# Side-chain edits in a minibinder against Rhizobium VapC

The binder covers a largely helical surface of the ribonuclease VapC from Rhizobium, where aromatic and aliphatic side chains lie among charged ones. All structures and binding effects described here are computed, not measured.

Target sequence: MRVIDSSAWIEWLTKSAAGTRLQAEIPERDQCIVPTIVQLELSKWLAREKDEEAVDSFIAYTATCMVVSLDTTLARRAAEISAAHKLATADAIIYATAERHDADILTCDAHFKDLERVIYIDKKD

Starting binder, 63 residues: MELSREERIEAARRLFERLADEVAELDDEEDIRAVFRRALENGEITHYSQMIFMSILLNSRKQ

The predicted pose of the binder on its target:
Amino acid sequence: MRVIDSSAWIEWLTKSAAGTRLQAEIPERDQCIVPTIVQLELSKWLAREKDEEAVDSFIAYTATCMVVSLDTTLARRAAEISAAHKLATADAIIYATAERHDADILTCDAHFKDLERVIYIDKKD
Amino acid sequence: MELSREERIEAARRLFERLADEVAELDDEEDIRAVFRRALENGEITHYSQMIFMSILLNSRKQ
Repeated sequence: MRVIDSSAWIEWLTKSAAGTRLQAEIPERDQCIVPTIVQLELSKWLAREKDEEAVDSFIAYTATCMVVSLDTTLARRAAEISAAHKLATADAIIYATAERHDADILTCDAHFKDLERVIYIDKKD
Repeated sequence: MELSREERIEAARRLFERLADEVAELDDEEDIRAVFRRALENGEITHYSQMIFMSILLNSRKQ
């Protein structure tokens, strides 16, 4: 099981150098966990940079994955993670989601770099 | 006439599943690309839907 962070989605969808390198790490949809905060972040980015059809297509695909909502237990754990690792709220929710499901995190965000469960792809490489 | 958000997402999901079925037995990347090219030419998908769905389905064939 794998969570794809918003930064990794963006690099892959833009076909950047990092996006090309992370392509082999993209899981099949039945192994892909999608936190709803990632759906939120990608919806904002796609609506701004592309159009509503792009948003609808992304949401439709992720709906065939394992979508995980922020519930009370997950929110409480994310608050602890945010404080312990100095992660922003969205990143802490993503990390807590991966922890709950014993999954790793595919990301291009350096804030995750040194944490357990993280497959970090450097944007500059 | 505008479809609701939910109707658009459901239509996109059904389209993705149909395209996934069409390419399920194809091994050649160019054959997969041809399916998407035809769907775009027929007005069944848009350029951004092609970009997202084709990227996903080509990637799944390499695994």

At the start, binder helix 1 meets target Arg29 and the stretch from Asp56 to Thr64, while helix 3 reaches target Trp12, Gln23, Ala54, Ser57 and Tyr61, among others. Each mutant is made from and compared with the baseline, the best design so far. Residues belong to the binder unless assigned to the target.

## 1. S55D

With S55D in place, predicted binding rises sharply. On helix 3, Asp55 keeps the serine's contact with target Trp12 and adds a salt bridge to target Lys15. This charge pairing probably drives the gain, although contacts also shift elsewhere. S55D is carried forward.

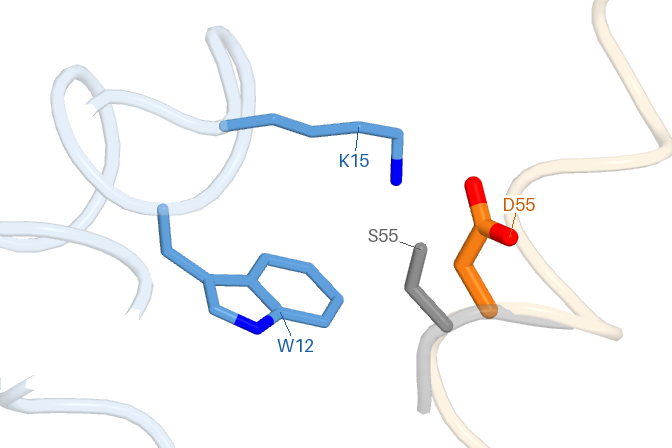
S55D is shown with the old side chain in gray, the new one in orange, and target Trp12 and Lys15 in blue. Here and below, any dashes link polar atoms that lie close in one sampled model; the discussion ignores those that don't recur across predictions.

## 2. H47E, I56A and N59L

Against the baseline, H47E, I56A and N59L together lower predicted affinity. All lie on helix 3. Glu47 loses the histidine's contact with target Glu53, plausibly through charge repulsion, and Ala56 no longer reaches target Trp12. Leu59 gains target Ile26 but cannot hydrogen-bond to the backbone of target Gln23. Any of these losses could contribute, and the baseline stands.

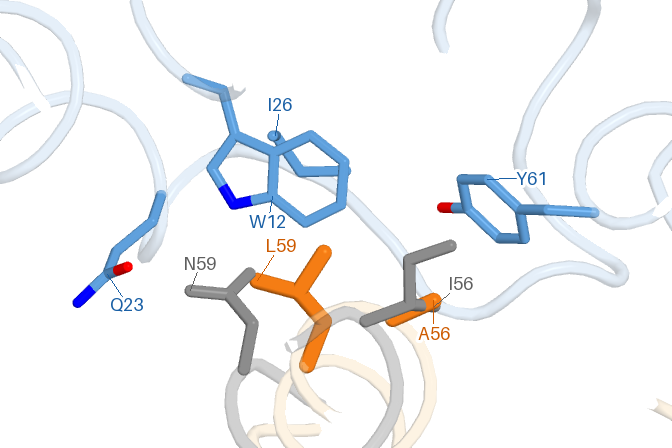
N59L and I56A are shown with target Trp12, Gln23, Ile26 and Tyr61.

## 3. F16I

F16I is predicted to make the binder far less potent at binding VapC. Phe16, on helix 1, rests against target Arg29, Tyr61 and Thr64. Isoleucine keeps the latter two but exchanges target Arg29 for Ala60. A flat ring probably suits the arginine and tyrosine better than a branched chain does. Phe16 stays.

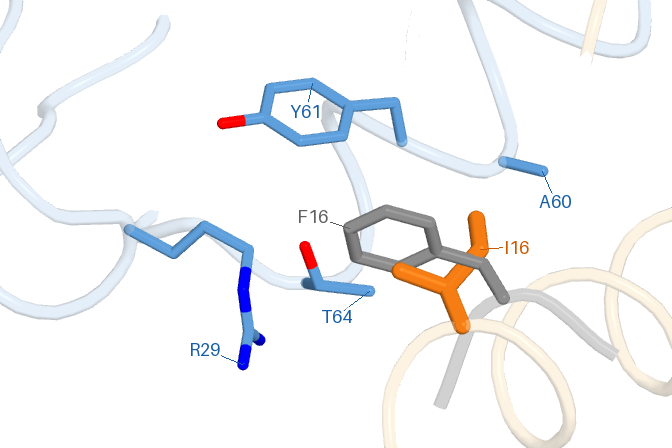
F16I is shown with target Arg29, Ala60, Tyr61 and Thr64.

## 4. R5M

The computed effect of R5M on binding is unfavorable. Arg5, on helix 1, forms a salt bridge with target Asp56, whereas uncharged methionine finds no lasting partner. A new bridge from Arg8 to target Glu52 apparently fails to compensate. The edit is dropped.

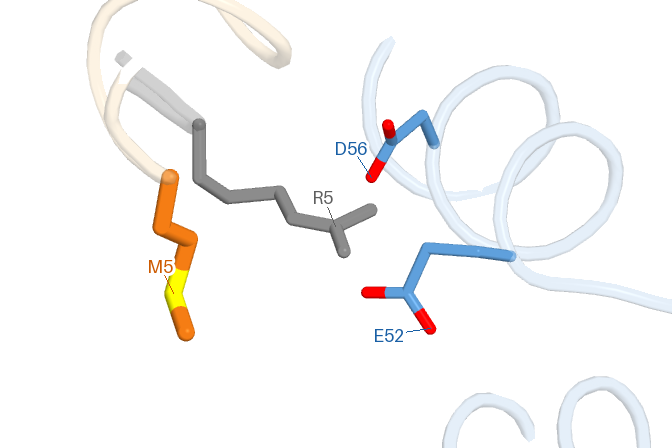
R5M is shown with target Glu52 and Asp56.

## 5. F53V

For F53V, the binding prediction is strongly unfavorable. Phe53, on helix 3, lies against target Ser57. The mutant cannot be placed reliably on the target, so its contacts offer no explanation, though the smaller valine may leave a gap. Phe53 is retained.

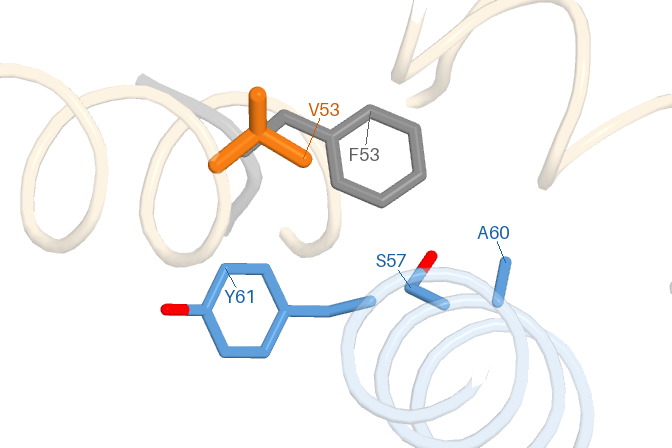
F53V is shown with target Ser57, Ala60 and Tyr61.

## 6. S49Y, Q50H and S60R

With S49Y, Q50H and S60R on helix 3, modelled binding falls steeply. Ser49 hydrogen-bonds to target Asp51 and fits against target Glu53 and Ala54, whereas Tyr49 only grazes target Ser57. His50 loses target Glu53, while Arg60 makes fuller contact with target Glu28. Tyrosine may be too bulky here, but its effect is not isolated. None is kept.

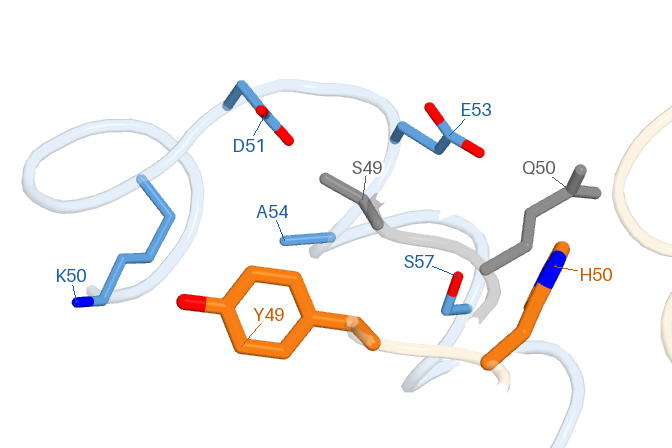
S49Y and Q50H are shown with target Lys50, Asp51, Glu53, Ala54 and Ser57.

## 7. I9V and I56W

Relative to the baseline, I9V with I56W greatly lowers predicted affinity. Ile9, on helix 1, touches target Asp56, Ile59 and Ala60, and Ile56 touches target Trp12 and Tyr61. Valine may underfill its site or tryptophan may crowd its own, but the mutant's placement is too uncertain to tell. Both isoleucines stay.

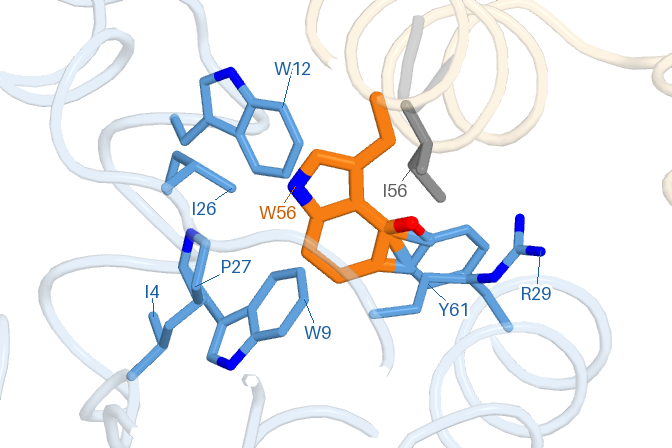
I56W is shown with nearby target residues including Trp9, Trp12, Ile26 and Tyr61.

## 8. Y48F and I52F

Y48F and I52F together are expected to make the binder more potent at binding VapC. On helix 3, Tyr48 has no stable target contact in the baseline, and Ile52 touches only target Leu13. Phe48, lacking the hydroxyl, settles against target Leu46, Ala54 and Ser57. Phe52 reaches target Trp9, Trp12, Leu13, Ser57, Phe58 and Tyr61. Fuller burial of this largely nonpolar surface is the likely reason, though the credit cannot be divided. Both edits join the baseline.

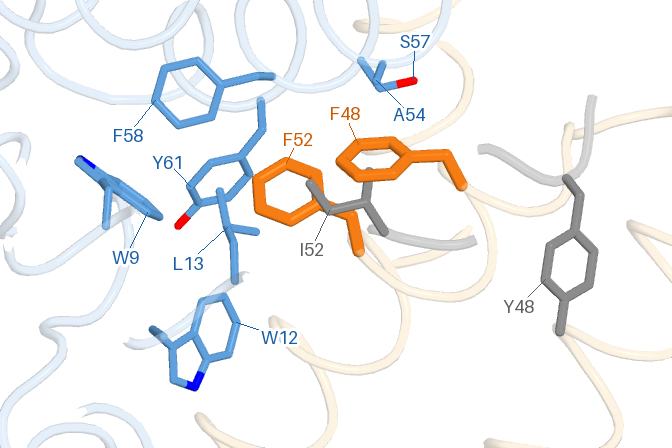
I52F and Y48F are shown with target Trp9, Trp12, Leu13, Ala54, Ser57, Phe58 and Tyr61.

## 9. F16G

The modelled effect of F16G on binding is highly unfavorable. Glycine removes the ring that meets target Arg29 and Tyr61 and may also destabilize helix 1. No dependable bound arrangement emerges to test either idea. The baseline is unchanged.

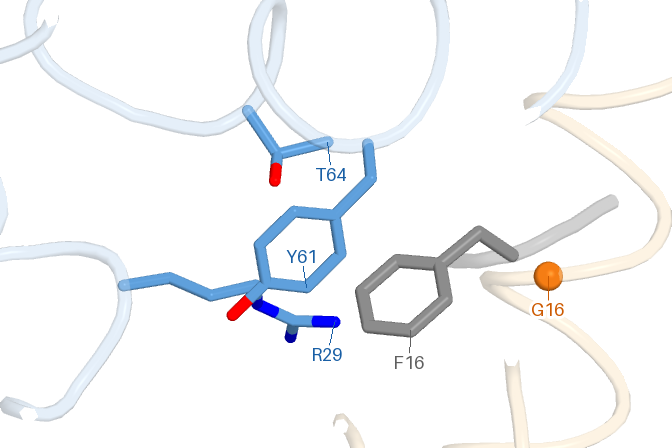
F16G is shown with target Arg29, Tyr61 and Thr64.

## 10. R13K, T46G and K62R

For R13K, T46G and K62R together, the binding prediction is favorable. On helix 1, Lys13 keeps target Thr64 but gives up target Ala60 and Ala63. In the loop before helix 3, Gly46 replaces threonine's packing against target Glu53 with a backbone hydrogen bond. Arg62 brushes target Gln23, where lysine has no stable contact.

Elsewhere, Ser49 and Ser60 gain hydrogen bonds to target Glu53 and Glu28, respectively, while Arg5 loses packing against target Asp56 and Glu17 its bridge to target Arg29. The new hydrogen bonds may outweigh these losses, but no edit can be singled out. All three are carried forward.

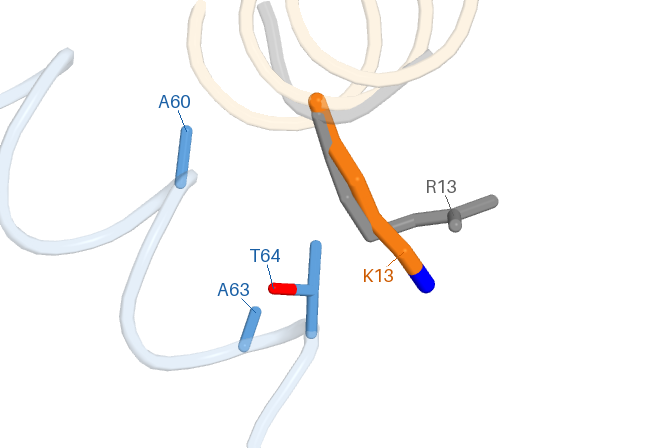
R13K is shown with target Ala60, Ala63 and Thr64.

## 11. I56A

With I56A alone, predicted binding falls. Alanine keeps target Tyr61 but loses target Trp12, as do Phe52 and Asp55. The larger isoleucine thus appears to help seat helix 3 against the tryptophan. Ile56 stays.

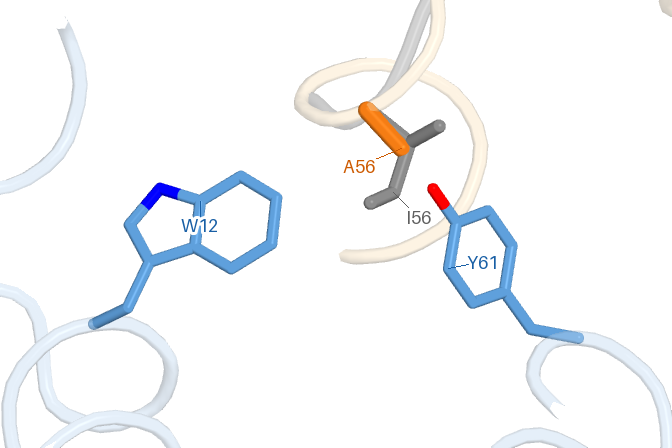
I56A is shown with target Trp12 and Tyr61.

## 12. D21A and N42R

D21A and N42R keep computed affinity near the baseline. These positions, on helices 1 and 2, make no persistent target contact before or after, which probably explains why the charge changes matter little. Neither is adopted.

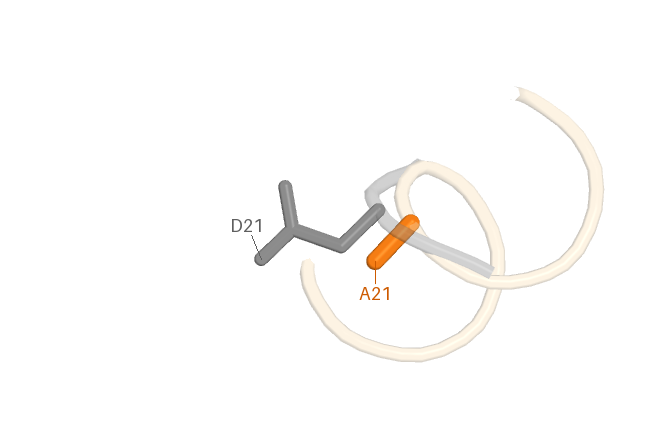
D21A is shown with no target residue close enough to draw.

## 13. I56A and R61K

I56A with R61K is predicted to leave the binder about equally potent at binding VapC. Positions 52, 55 and 56 again lose target Trp12, while position 61, on helix 3, engages the target with neither side chain. Lys13 gains target Ala63 and Phe16 gains target Thr64, which might compensate, but the contacts do not show how R61K would offset I56A. The baseline stands.

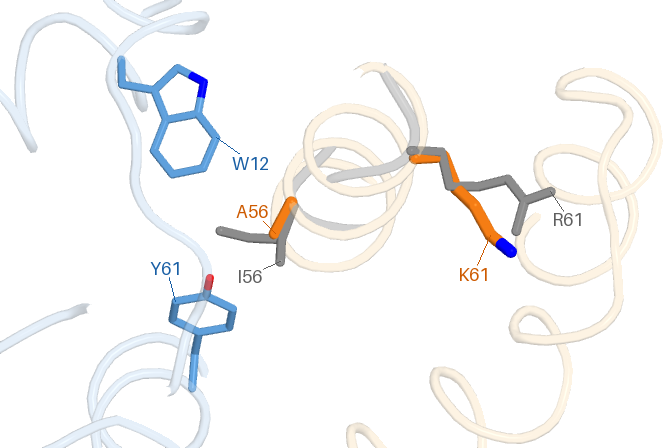
I56A and R61K are shown with target Trp12 and Tyr61.

## 14. L57V

The computed effect of L57V on binding is essentially null. Although position 57 lies on helix 3, neither leucine nor valine holds a target contact, so shortening it presumably costs little. Leu57 remains.

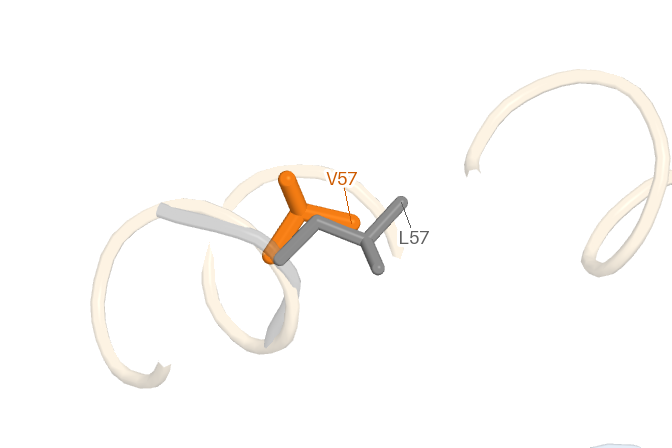
L57V is shown with no target residue within drawing range.

## 15. S49R, M51I and I56Y

For S49R, M51I and I56Y, all on helix 3, the binding prediction is strongly unfavorable. Arg49 keeps a hydrogen bond to target Ser57 but loses those to target Glu53. Ile51 only skims target Lys15, against which methionine rests. Tyr56 retains the isoleucine's partners, adds target Ile26 and Arg29, and hydrogen-bonds to the backbone of target Pro27 and Arg29. Meanwhile, Phe48 loses target Leu13 and Ser60 its bond to target Glu28, suggesting that the bulkier residues shift the helix. The edits are discarded.

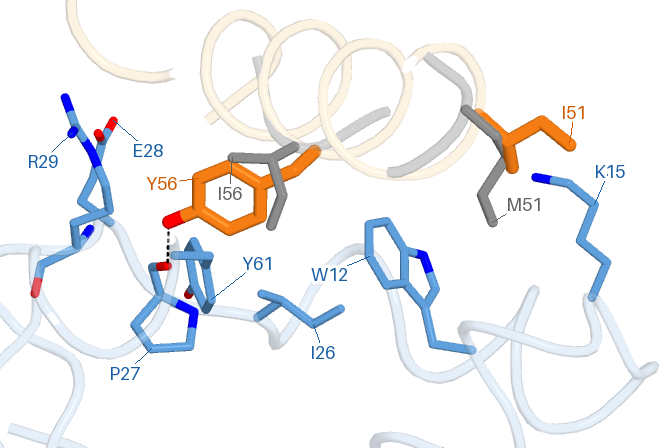
I56Y and M51I are shown with target Trp12, Lys15, Ile26 through Arg29, and Tyr61.

## 16. F16Q and F48N

With F16Q and F48N in place, modelled binding drops markedly. Gln16 hydrogen-bonds to the backbone of target Ser57 and Tyr61 but loses target Arg29. Asn48 leaves target Leu13, Leu46, Ala54 and Ser57 for target Lys50 and Asp51. The new polar contacts probably cannot repay the lost burial of the rings, though each edit's share is unknown. Neither is kept.

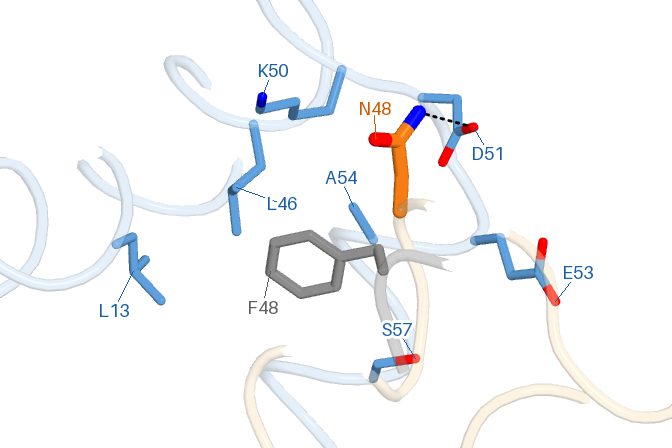
F48N is shown with target Leu13, Leu46, Lys50, Asp51, Glu53, Ala54 and Ser57.

## Final design and target preferences

The best design is mutant 10, which carries R13K, T46G, Y48F, I52F, S55D and K62R and is predicted to bind far better than the start.

Final sequence: MELSREERIEAAKRLFERLADEVAELDDEEDIRAVFRRALENGEIGHFSQMFFMDILLNSRRQ

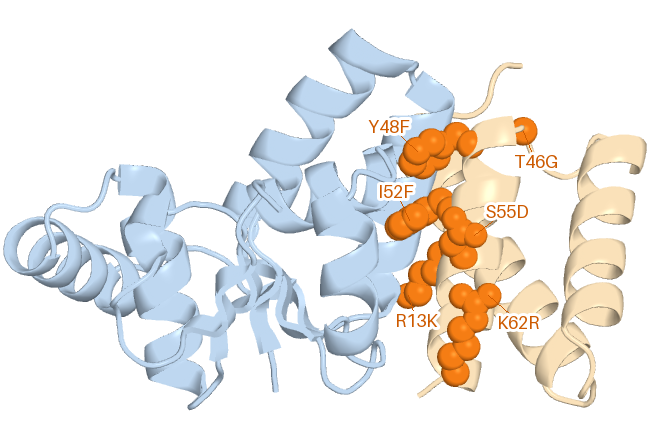
The final complex shows the target in pale blue and the binder in pale orange, with side chains that differ from the start as orange spheres.

The predictions favor an aromatic center: Phe52 among target Trp9, Trp12, Phe58 and Tyr61, paired with Phe48 beside target Leu13 and Leu46. They also favor Phe16 against target Arg29 and Tyr61, and Phe53 over target Ser57. Isoleucine suits position 56, although alanine is tolerated alongside R61K.

Around this center, they favor complementary polar groups, most clearly Asp55 opposite target Lys15. Arginine on helix 1 suits target Asp56, with Arg8 holding that bridge in the final design. Small residues at 46 and 49 hydrogen-bond to target Glu53, though support for them comes only from combined edits.

The predictions argue against shrinking Phe16 or Phe53, exchanging the rings at 16 and 48 for amides, and combinations that put bulky residues at 49 or 56. The edits at 21, 42 and 57, which lack stable target contacts, offer no predicted gain.